# Mutating a minibinder against a nuclear transport factor 2 family protein

The target was a nuclear transport factor 2 family protein from Sphingopyxis sp. MSC1_008.

Target sequence: MISPARAPARADPNPCGANMSLSSSSTQEEINAHYRAALTAYTDAFTARDPEAILKLFAPGASLEDPVGSGRFVNGIDALRPYFIRACGRDIKMRIDGHISCSKGDAACAPIRVDVDGSVIHAISVARFDQEGLIIRYEAYWGPGDLEGPDPSIGRPI

Starting minibinder: MKVKVEVLDSDDVTVEVLELEDDYVVVELTLPSGISNIFFVPLTSDIVEKDVESDGKTYKVRVTKL

Here is the predicted structure of the unmutated complex.
């Protein structure tokens, strides 16, 4: 059963988390800091196995593809919730594994190492953000050559 | 509980129930190309219809409680 997980409480000042709201007056430096914090919060939340912390980073209409090229899209926060709950049920750790690059536009990307069920995935992840600083599109680039160990996708969440 | 999921305007796409609860279903729609889209359908009535975009085309999906 999917519970109505989203609490209405407004407590977004997280030292590791992104400012969930940007404004038209935000500077590029503030936008970049927000994007970097969002990607760091993403990997920290997975390692903490906290799907609600992951979901807070996403816009209601967000879409995810992982890996890119699979053609398998998870669309909308209500489909992403069970997806992240199942992913967090695995033996999973995730970390930023290099520099987080921020575009002049609405994107940030980083190398991310995923340790899952005894395997390692080396991905480049790209997040695109809406004007409020929420992720509207998340793409994880990796393929068979970027995987160490058994393919963890057997019985994948959702 | 059981549901029937069908695509009303195409006969060459596949639909699959990934998760079913009393008040929603999560469905995967897969094109012949292999592109798929996973989406949430609230079960607000015995018959619910939802438009789903995939690869630039819109599909009408109907979920019927059985």
């Amino acid at each position: 059963m999917i519970s109505p997980a989203r609490a209405p409480a407004r407590a977004d000042p997280n030292p590791c988390g992104a400012n969930m709201s940007l404004s038209s007056s935000s500077t590029q430096e503030e936008i970049n800091a927000h994007y970097r914090a969002a990607l760091t919060a993403y990997t920290d939340a997975f390692t903490a196995r906290d799907p609600e912390a992951i979901l807070k980073l996403f816009a209601p209409g967000a879409s995810l593809e992982d890996p890119v090229g699979s053609g398998r899209f998870v669309n909308g926060i209500d489909a992403l919730r069970p997806y992240f709950i199942r992913a967090c049920g695995r033996d999973i750790k995730m970390r930023i594994d290099g520099h987080i690059s921020c575009s002049k536009g609405d994107a940030a990307c980083a190398p991310i190492r995923v340790d899952v069920d005894g395997s390692v995935i080396h991905a480049i992840s790209v997040a695109r953000f809406d004007q409020e600083g929420l992720i509207i599109r998340y793409e994880a680039y990796w393929g068979p050559g970027d995987l160490e160990g058994p393919d963890p996708s057997i019985g994948r969440p959702i | 509980m059981k549901v029937k999921v069908e695509v009303l305007d195409s006969d060459d796409v596949t639909v699959e129930v990934l998760e079913l609860e009393d008040d929603y279903v999560v469905v995967e729609l897969t094109l012949p190309s292999g592109i798929s889209n996973i989406f949430f359908v609230p079960l607000t009535s015995d018959i619910v219809e939802k438009d789903v975009e995939s690869d630039g085309k819109t599909y009408k999906v109907r979920v019927t409680k059985l």

All structures and binding effects described here were computed, and none were measured.

## Tyrosine 24 to leucine

Changing the binder's tyrosine 24 to leucine weakened predicted binding relative to the starting design, the first reference. Tyr24, on strand 3, had no stable contact with the target, yet the mutant could not be placed reliably. The contacts did not explain this.

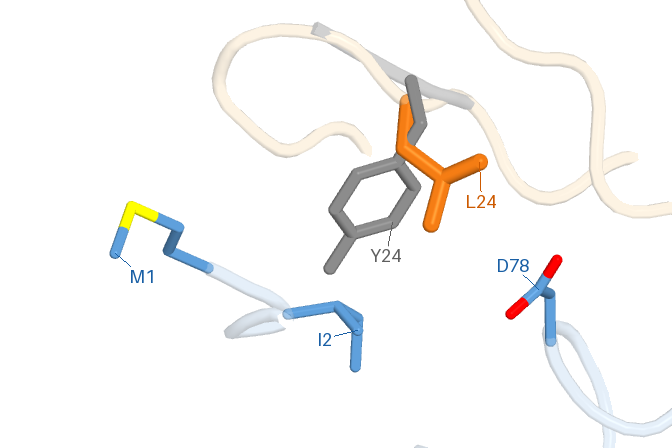
Tyrosine 24 to leucine with target Met1, Ile2 and Asp78, showing the old side chain in gray, the new in orange and target residues in blue. Dashes in these pictures mark polar contacts in a single prediction; a bond that most other predictions lack is treated as absent in the text.

## Leucine 18 to glutamate and isoleucine 38 to valine

With leucine 18 changed to glutamate and isoleucine 38 to valine, the modelled interface improved. On strand 2, Leu18 had rested against target Ile158, whereas Glu18 formed salt bridges with target Arg72 and Arg86. On strand 4, Val38 kept the packing against target Arg72 and Val74 and the backbone pairing with Phe73 and Asn75, though a further hydrogen bond to Asn75 disappeared. Binder Glu28 also gained a salt bridge to target Arg156.

Charge pairing plausibly helped, but neither mutation was tested alone. This design became the reference.

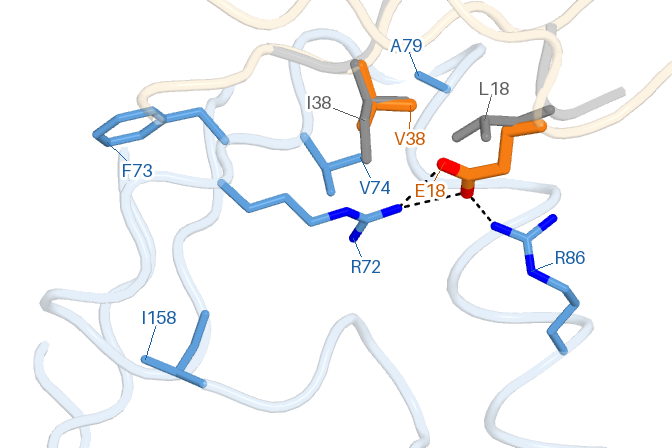
Leucine 18 to glutamate and isoleucine 38 to valine, with target Arg72, Phe73, Val74, Arg86 and Ile158.

## Isoleucine 35 to lysine

Mutating isoleucine 35 to lysine was predicted to be harmful. Ile35, on strand 4, had packed against target Phe73. Lysine still touched that ring and also reached target Gly71, but a flexible, charged chain probably covered an aromatic surface less well.

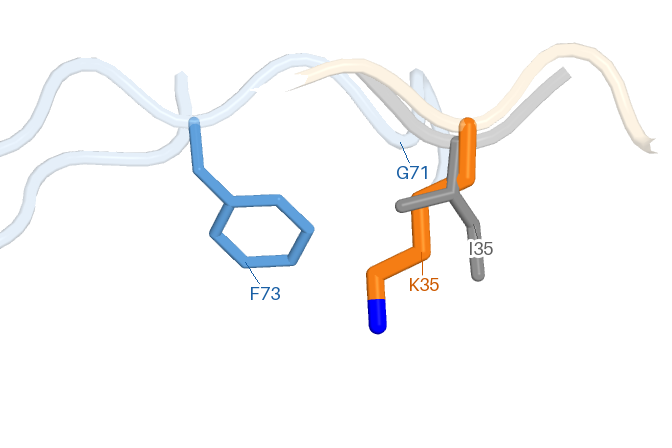
Isoleucine 35 to lysine, with target Gly71 and Phe73.

## Asparagine 37 to leucine

Replacing asparagine 37 with leucine made predicted binding much weaker, leaving no dependable pose. From strand 4, Asn37 had lain against target Phe73 and hydrogen-bonded to Asn75. Leucine is similar in size but has no amide, suggesting that the polar contact mattered.

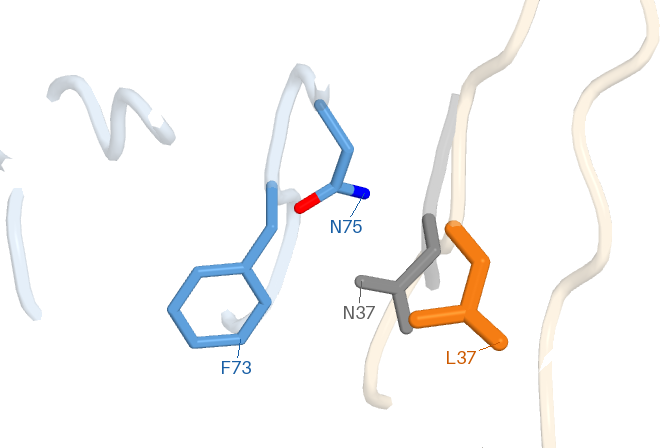
Asparagine 37 to leucine, with target Phe73 and Asn75.

## Glutamate 28 to isoleucine

When glutamate 28 became isoleucine, the modelled interface deteriorated sharply, and the binder's placement became uncertain. Glu28, on strand 3, had formed salt bridges with target Arg72 and Arg156. A hydrocarbon side chain cannot balance those charges, which likely explained the loss.

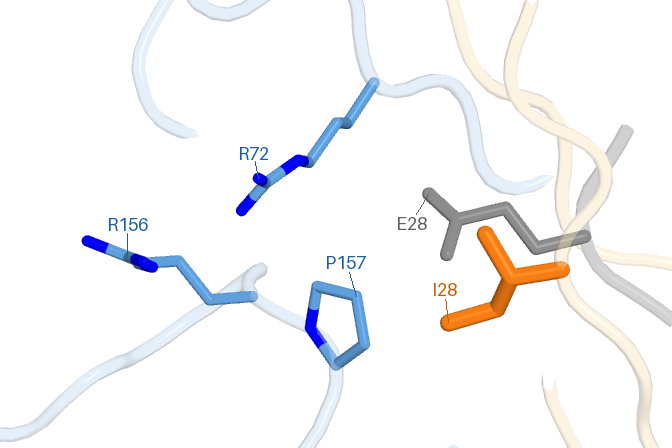
Glutamate 28 to isoleucine, with target Arg72, Arg156 and Pro157.

## Glutamate 18 to glutamine

Glutamate 18 to glutamine gave weaker predicted binding. The salt bridges to target Arg72 and Arg86 gave way to hydrogen bonds, the one to Arg86 involving backbone. Gln18 touched target Pro157, while binder Val38 lost contact with Arg72. Because glutamine keeps roughly the shape of glutamate, the comparison pointed to the value of the charge.

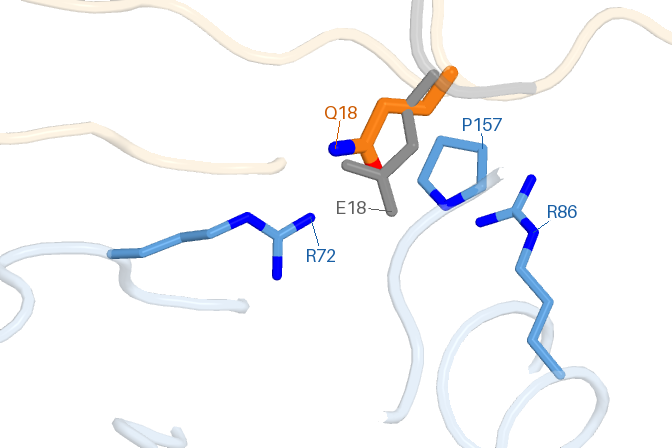
Glutamate 18 to glutamine, with target Arg72, Arg86 and Pro157.

## Glutamate 28 to aspartate and valine 38 to serine

Combining glutamate 28 to aspartate with valine 38 to serine was predicted to be very harmful, and no reliable complex emerged. Aspartate kept the charge but had less reach toward target Arg72 and Arg156. Serine offered less nonpolar surface for target Val74. Either change could have been responsible.

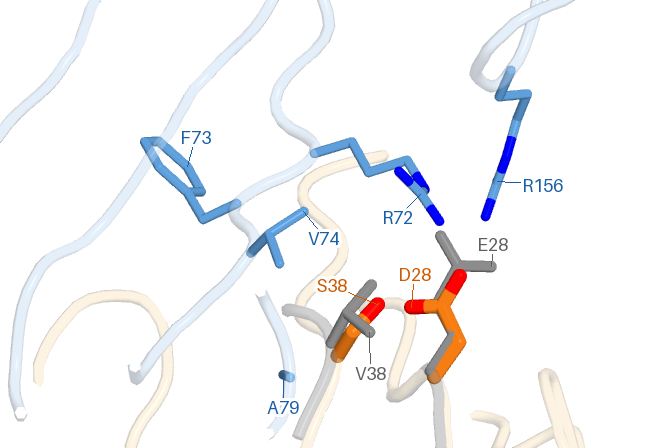
Glutamate 28 to aspartate and valine 38 to serine, with target Arg72, Val74 and Arg156.

## Valine 38 to tyrosine

Predicted binding was far weaker after valine 38 was changed to tyrosine, and the pose was unresolved. Val38 had fitted against target Arg72 and Val74, just where the backbones paired. A bulky ring may have crowded this junction.

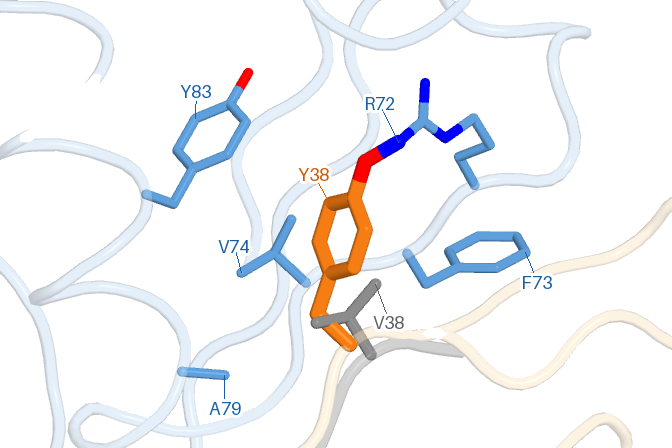
Valine 38 to tyrosine, with target Arg72, Phe73, Val74, Ala79 and Tyr83.

## Glutamate 19 to arginine

Turning glutamate 19 into arginine caused the modelled interface to deteriorate severely, with no trustworthy placement. In the reference, Glu19 on strand 2 formed a salt bridge with target Arg86. Reversing its charge presumably replaced attraction with repulsion.

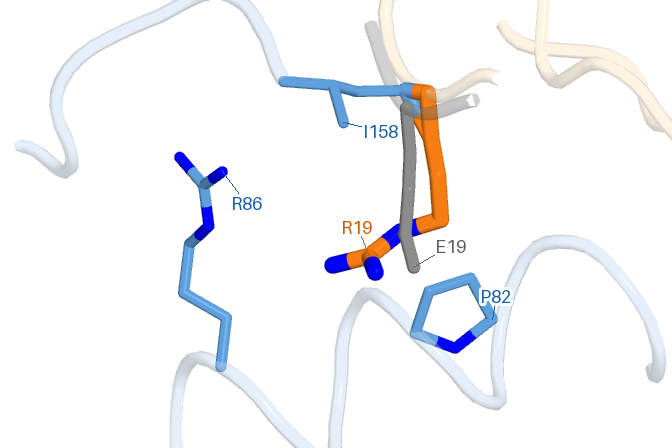
Glutamate 19 to arginine, with target Pro82, Arg86 and Ile158.

## Glutamate 19 to glutamine and isoleucine 35 to leucine

Together, glutamate 19 to glutamine and isoleucine 35 to leucine greatly weakened predicted binding and left the pose in doubt. The first removed a charge that had paired with target Arg86, and the second reshaped the side chain against target Phe73. Their effects could not be separated.

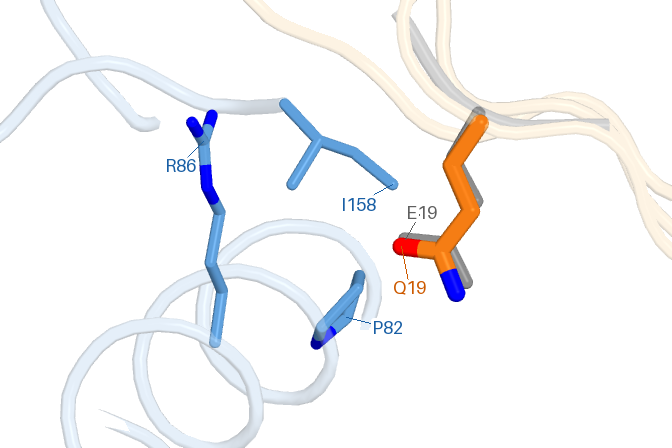
Glutamate 19 to glutamine, with target Pro82, Arg86 and Ile158.

## Valine 13 to alanine

Shortening valine 13 to alanine was predicted to be helpful. This loop position made no lasting contact with the target in either form. Elsewhere, binder Glu18 gained packing against target Pro157, so a small indirect adjustment was possible, but the cause remained unclear. Ala13 was carried forward in the new reference.

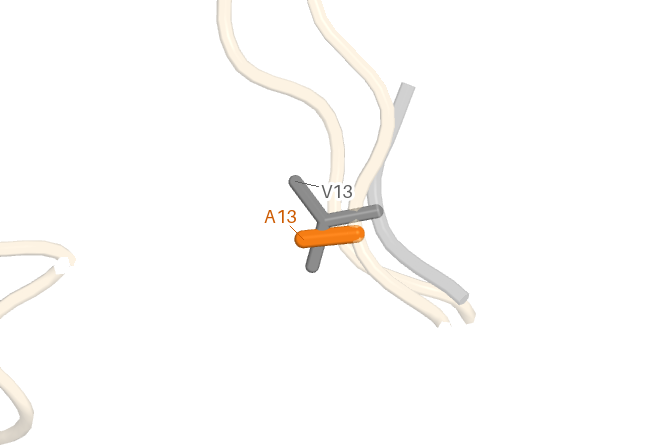
Valine 13 to alanine, with no target residue near enough to draw.

## Glutamate 18 to phenylalanine and serine 36 to asparagine

The design with glutamate 18 to phenylalanine and serine 36 to asparagine had much weaker predicted binding and no convincing pose. Phenylalanine could not replace the salt bridges to target Arg72 and Arg86. Ser36, on strand 4, had paired through its backbone with target Gly71 and Phe73, and a larger residue might have disturbed this, although the charge loss alone might have sufficed.

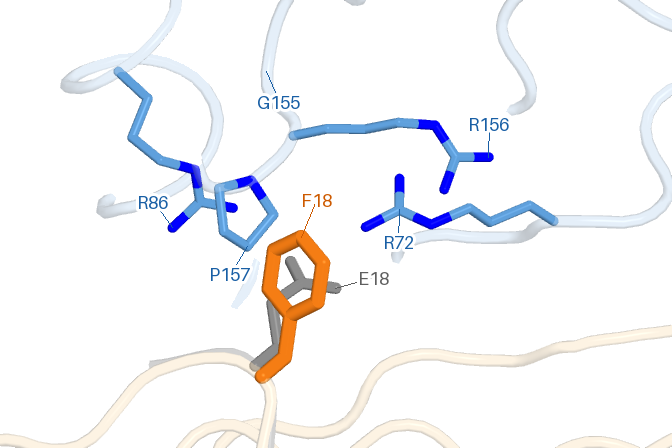
Glutamate 18 to phenylalanine, with target Arg72, Arg86, Arg156 and Pro157.

## Serine 36 to glutamine and phenylalanine 39 to isoleucine

Changing serine 36 to glutamine and phenylalanine 39 to isoleucine was predicted to do great harm, and the binder found no well-defined position. Phe39, on strand 4, had only grazed target Asn75 and Ala79, whereas Ser36 belonged to the backbone pairing. Crowding at position 36 was thus a reasonable suspicion, though an unproven one.

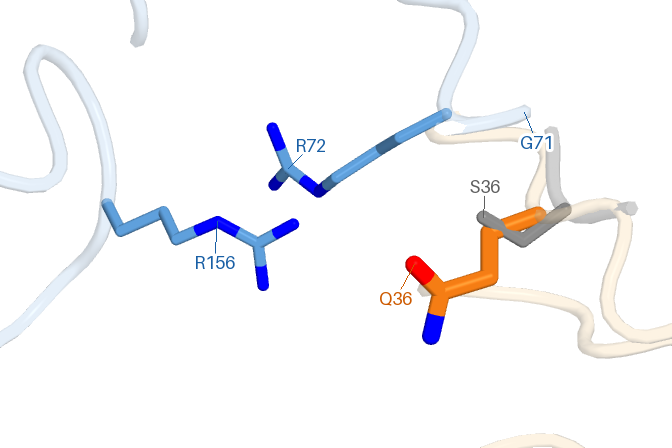
Serine 36 to glutamine, with target Gly71, Arg72 and Arg156.

## Glutamate 18 to glutamine, with Ala13 present

In the reference carrying Ala13, glutamate 18 to glutamine made the modelled interface deteriorate greatly. Gln18 kept the packing against target Pro157, but this time no hydrogen bonds replaced the salt bridges to Arg72 and Arg86. That may explain the larger penalty.

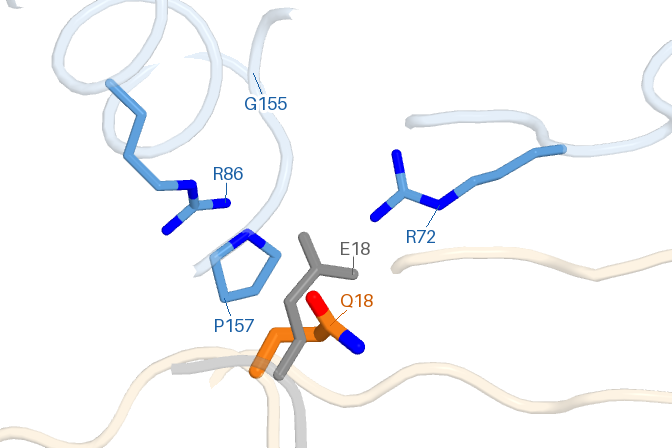
Glutamate 18 to glutamine, with target Arg72, Arg86 and Pro157.

## Phenylalanine 40 to leucine

Substituting phenylalanine 40 with leucine weakened predicted binding. Both residues reached from strand 4 to Asp78 and Ala79 in a target helix. The unchanged partners offered no explanation, though the broader ring may have covered the helix better.

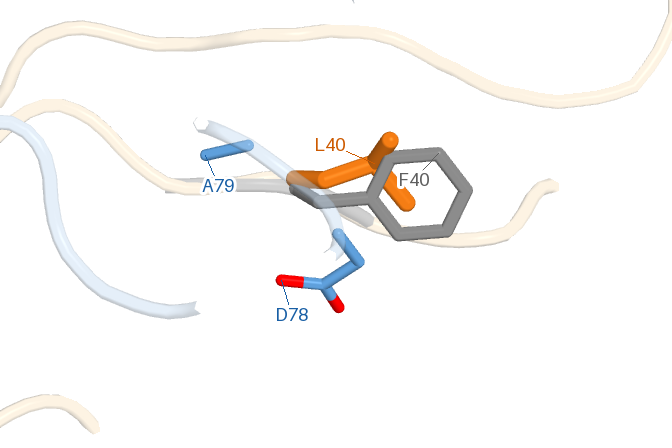
Phenylalanine 40 to leucine, with target Asp78 and Ala79.

## Phenylalanine 39 to glutamate

Mutating phenylalanine 39 to glutamate strengthened predicted binding. Where the ring had merely brushed target Asn75 and Ala79, Glu39 packed against Asn75 and hydrogen-bonded to it. A carboxylate can accept a hydrogen bond from an amide, which probably suited this polar spot. The design became the reference.

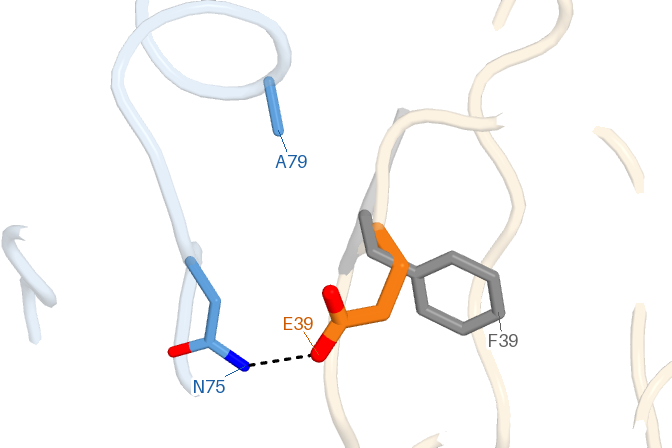
Phenylalanine 39 to glutamate, with target Asn75 and Ala79.

## Glutamate 19 to glutamine and valine 38 to isoleucine

Pairing glutamate 19 to glutamine with valine 38 to isoleucine left predicted binding far weaker. Position 19 lost its packing against target Pro82, and its salt bridge to Arg86 became a hydrogen bond. Ile38 kept valine's contacts and added packing against target Phe73. The lost charge seemed the likelier cause, but it was not isolated.

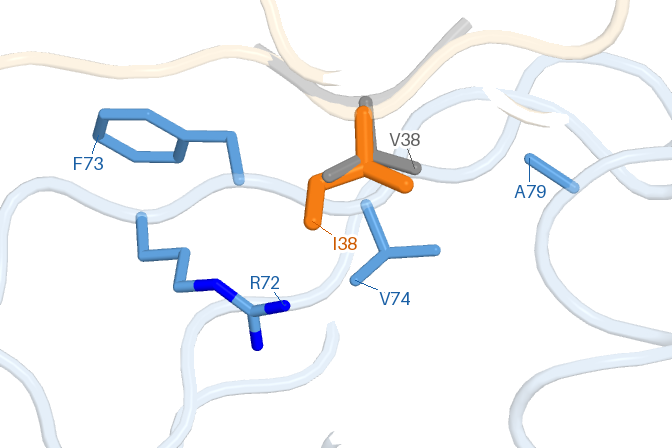
Valine 38 to isoleucine, with target Arg72, Phe73, Val74 and Ala79.

## Glutamate 18 to lysine and asparagine 37 to threonine

With glutamate 18 changed to lysine and asparagine 37 to threonine, the modelled interface deteriorated badly and no credible pose remained. Lysine put a positive charge where glutamate had paired with target Arg86, and the shorter threonine may have missed the hydrogen bond to target Asn75. Both could have contributed.

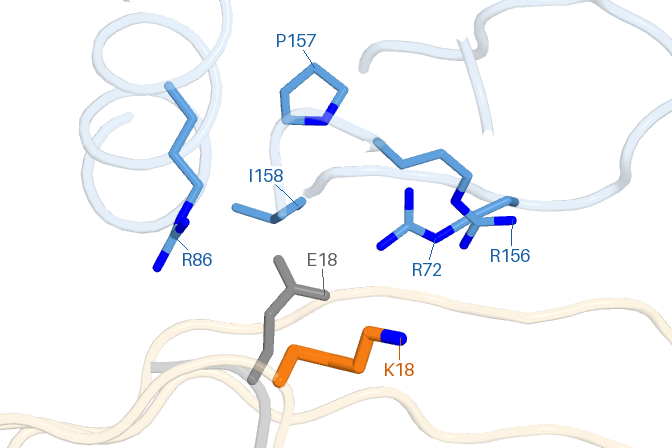
Glutamate 18 to lysine, with target Arg72, Arg86, Arg156 and Pro157.

## What the target wants from a binder

The best design carried valine 13 to alanine, leucine 18 to glutamate, isoleucine 38 to valine and phenylalanine 39 to glutamate. Its modelled interface was confident, and its predicted binding was far stronger than at the start.

Final sequence: MKVKVEVLDSDDATVEVEELEDDYVVVELTLPSGISNVEFVPLTSDIVEKDVESDGKTYKVRVTKL

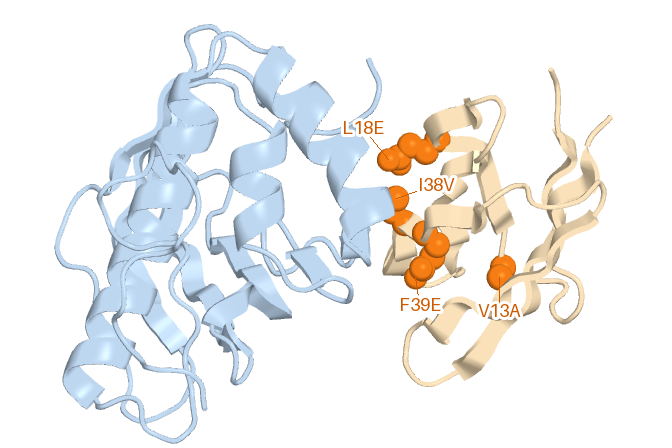
The final complex, with the target pale blue, the binder pale orange and side chains differing from the start as orange spheres.

The predictions favored a binder strand pairing with the target's backbone, through Ser36 to target Gly71 and Phe73, and Val38 to target Phe73 and Asn75. Along that strand, they favored nonpolar Ile35 against target Phe73, compact Val38 against Val74, and aromatic Phe40 against Asp78 and Ala79. Target Asn75 was best served by hydrogen-bonding side chains, binder Asn37 and Glu39.

Beside this strand, the predictions favored negative charge, with binder Glu18 and Glu19 facing target Arg86 and binder Glu28 facing Arg72. They disfavored neutralizing or reversing these charges, lysine at 35, leucine at 37 or 40, and a bulky ring at 38. Keeping position 36 small also looked prudent, although that evidence came only from paired mutations.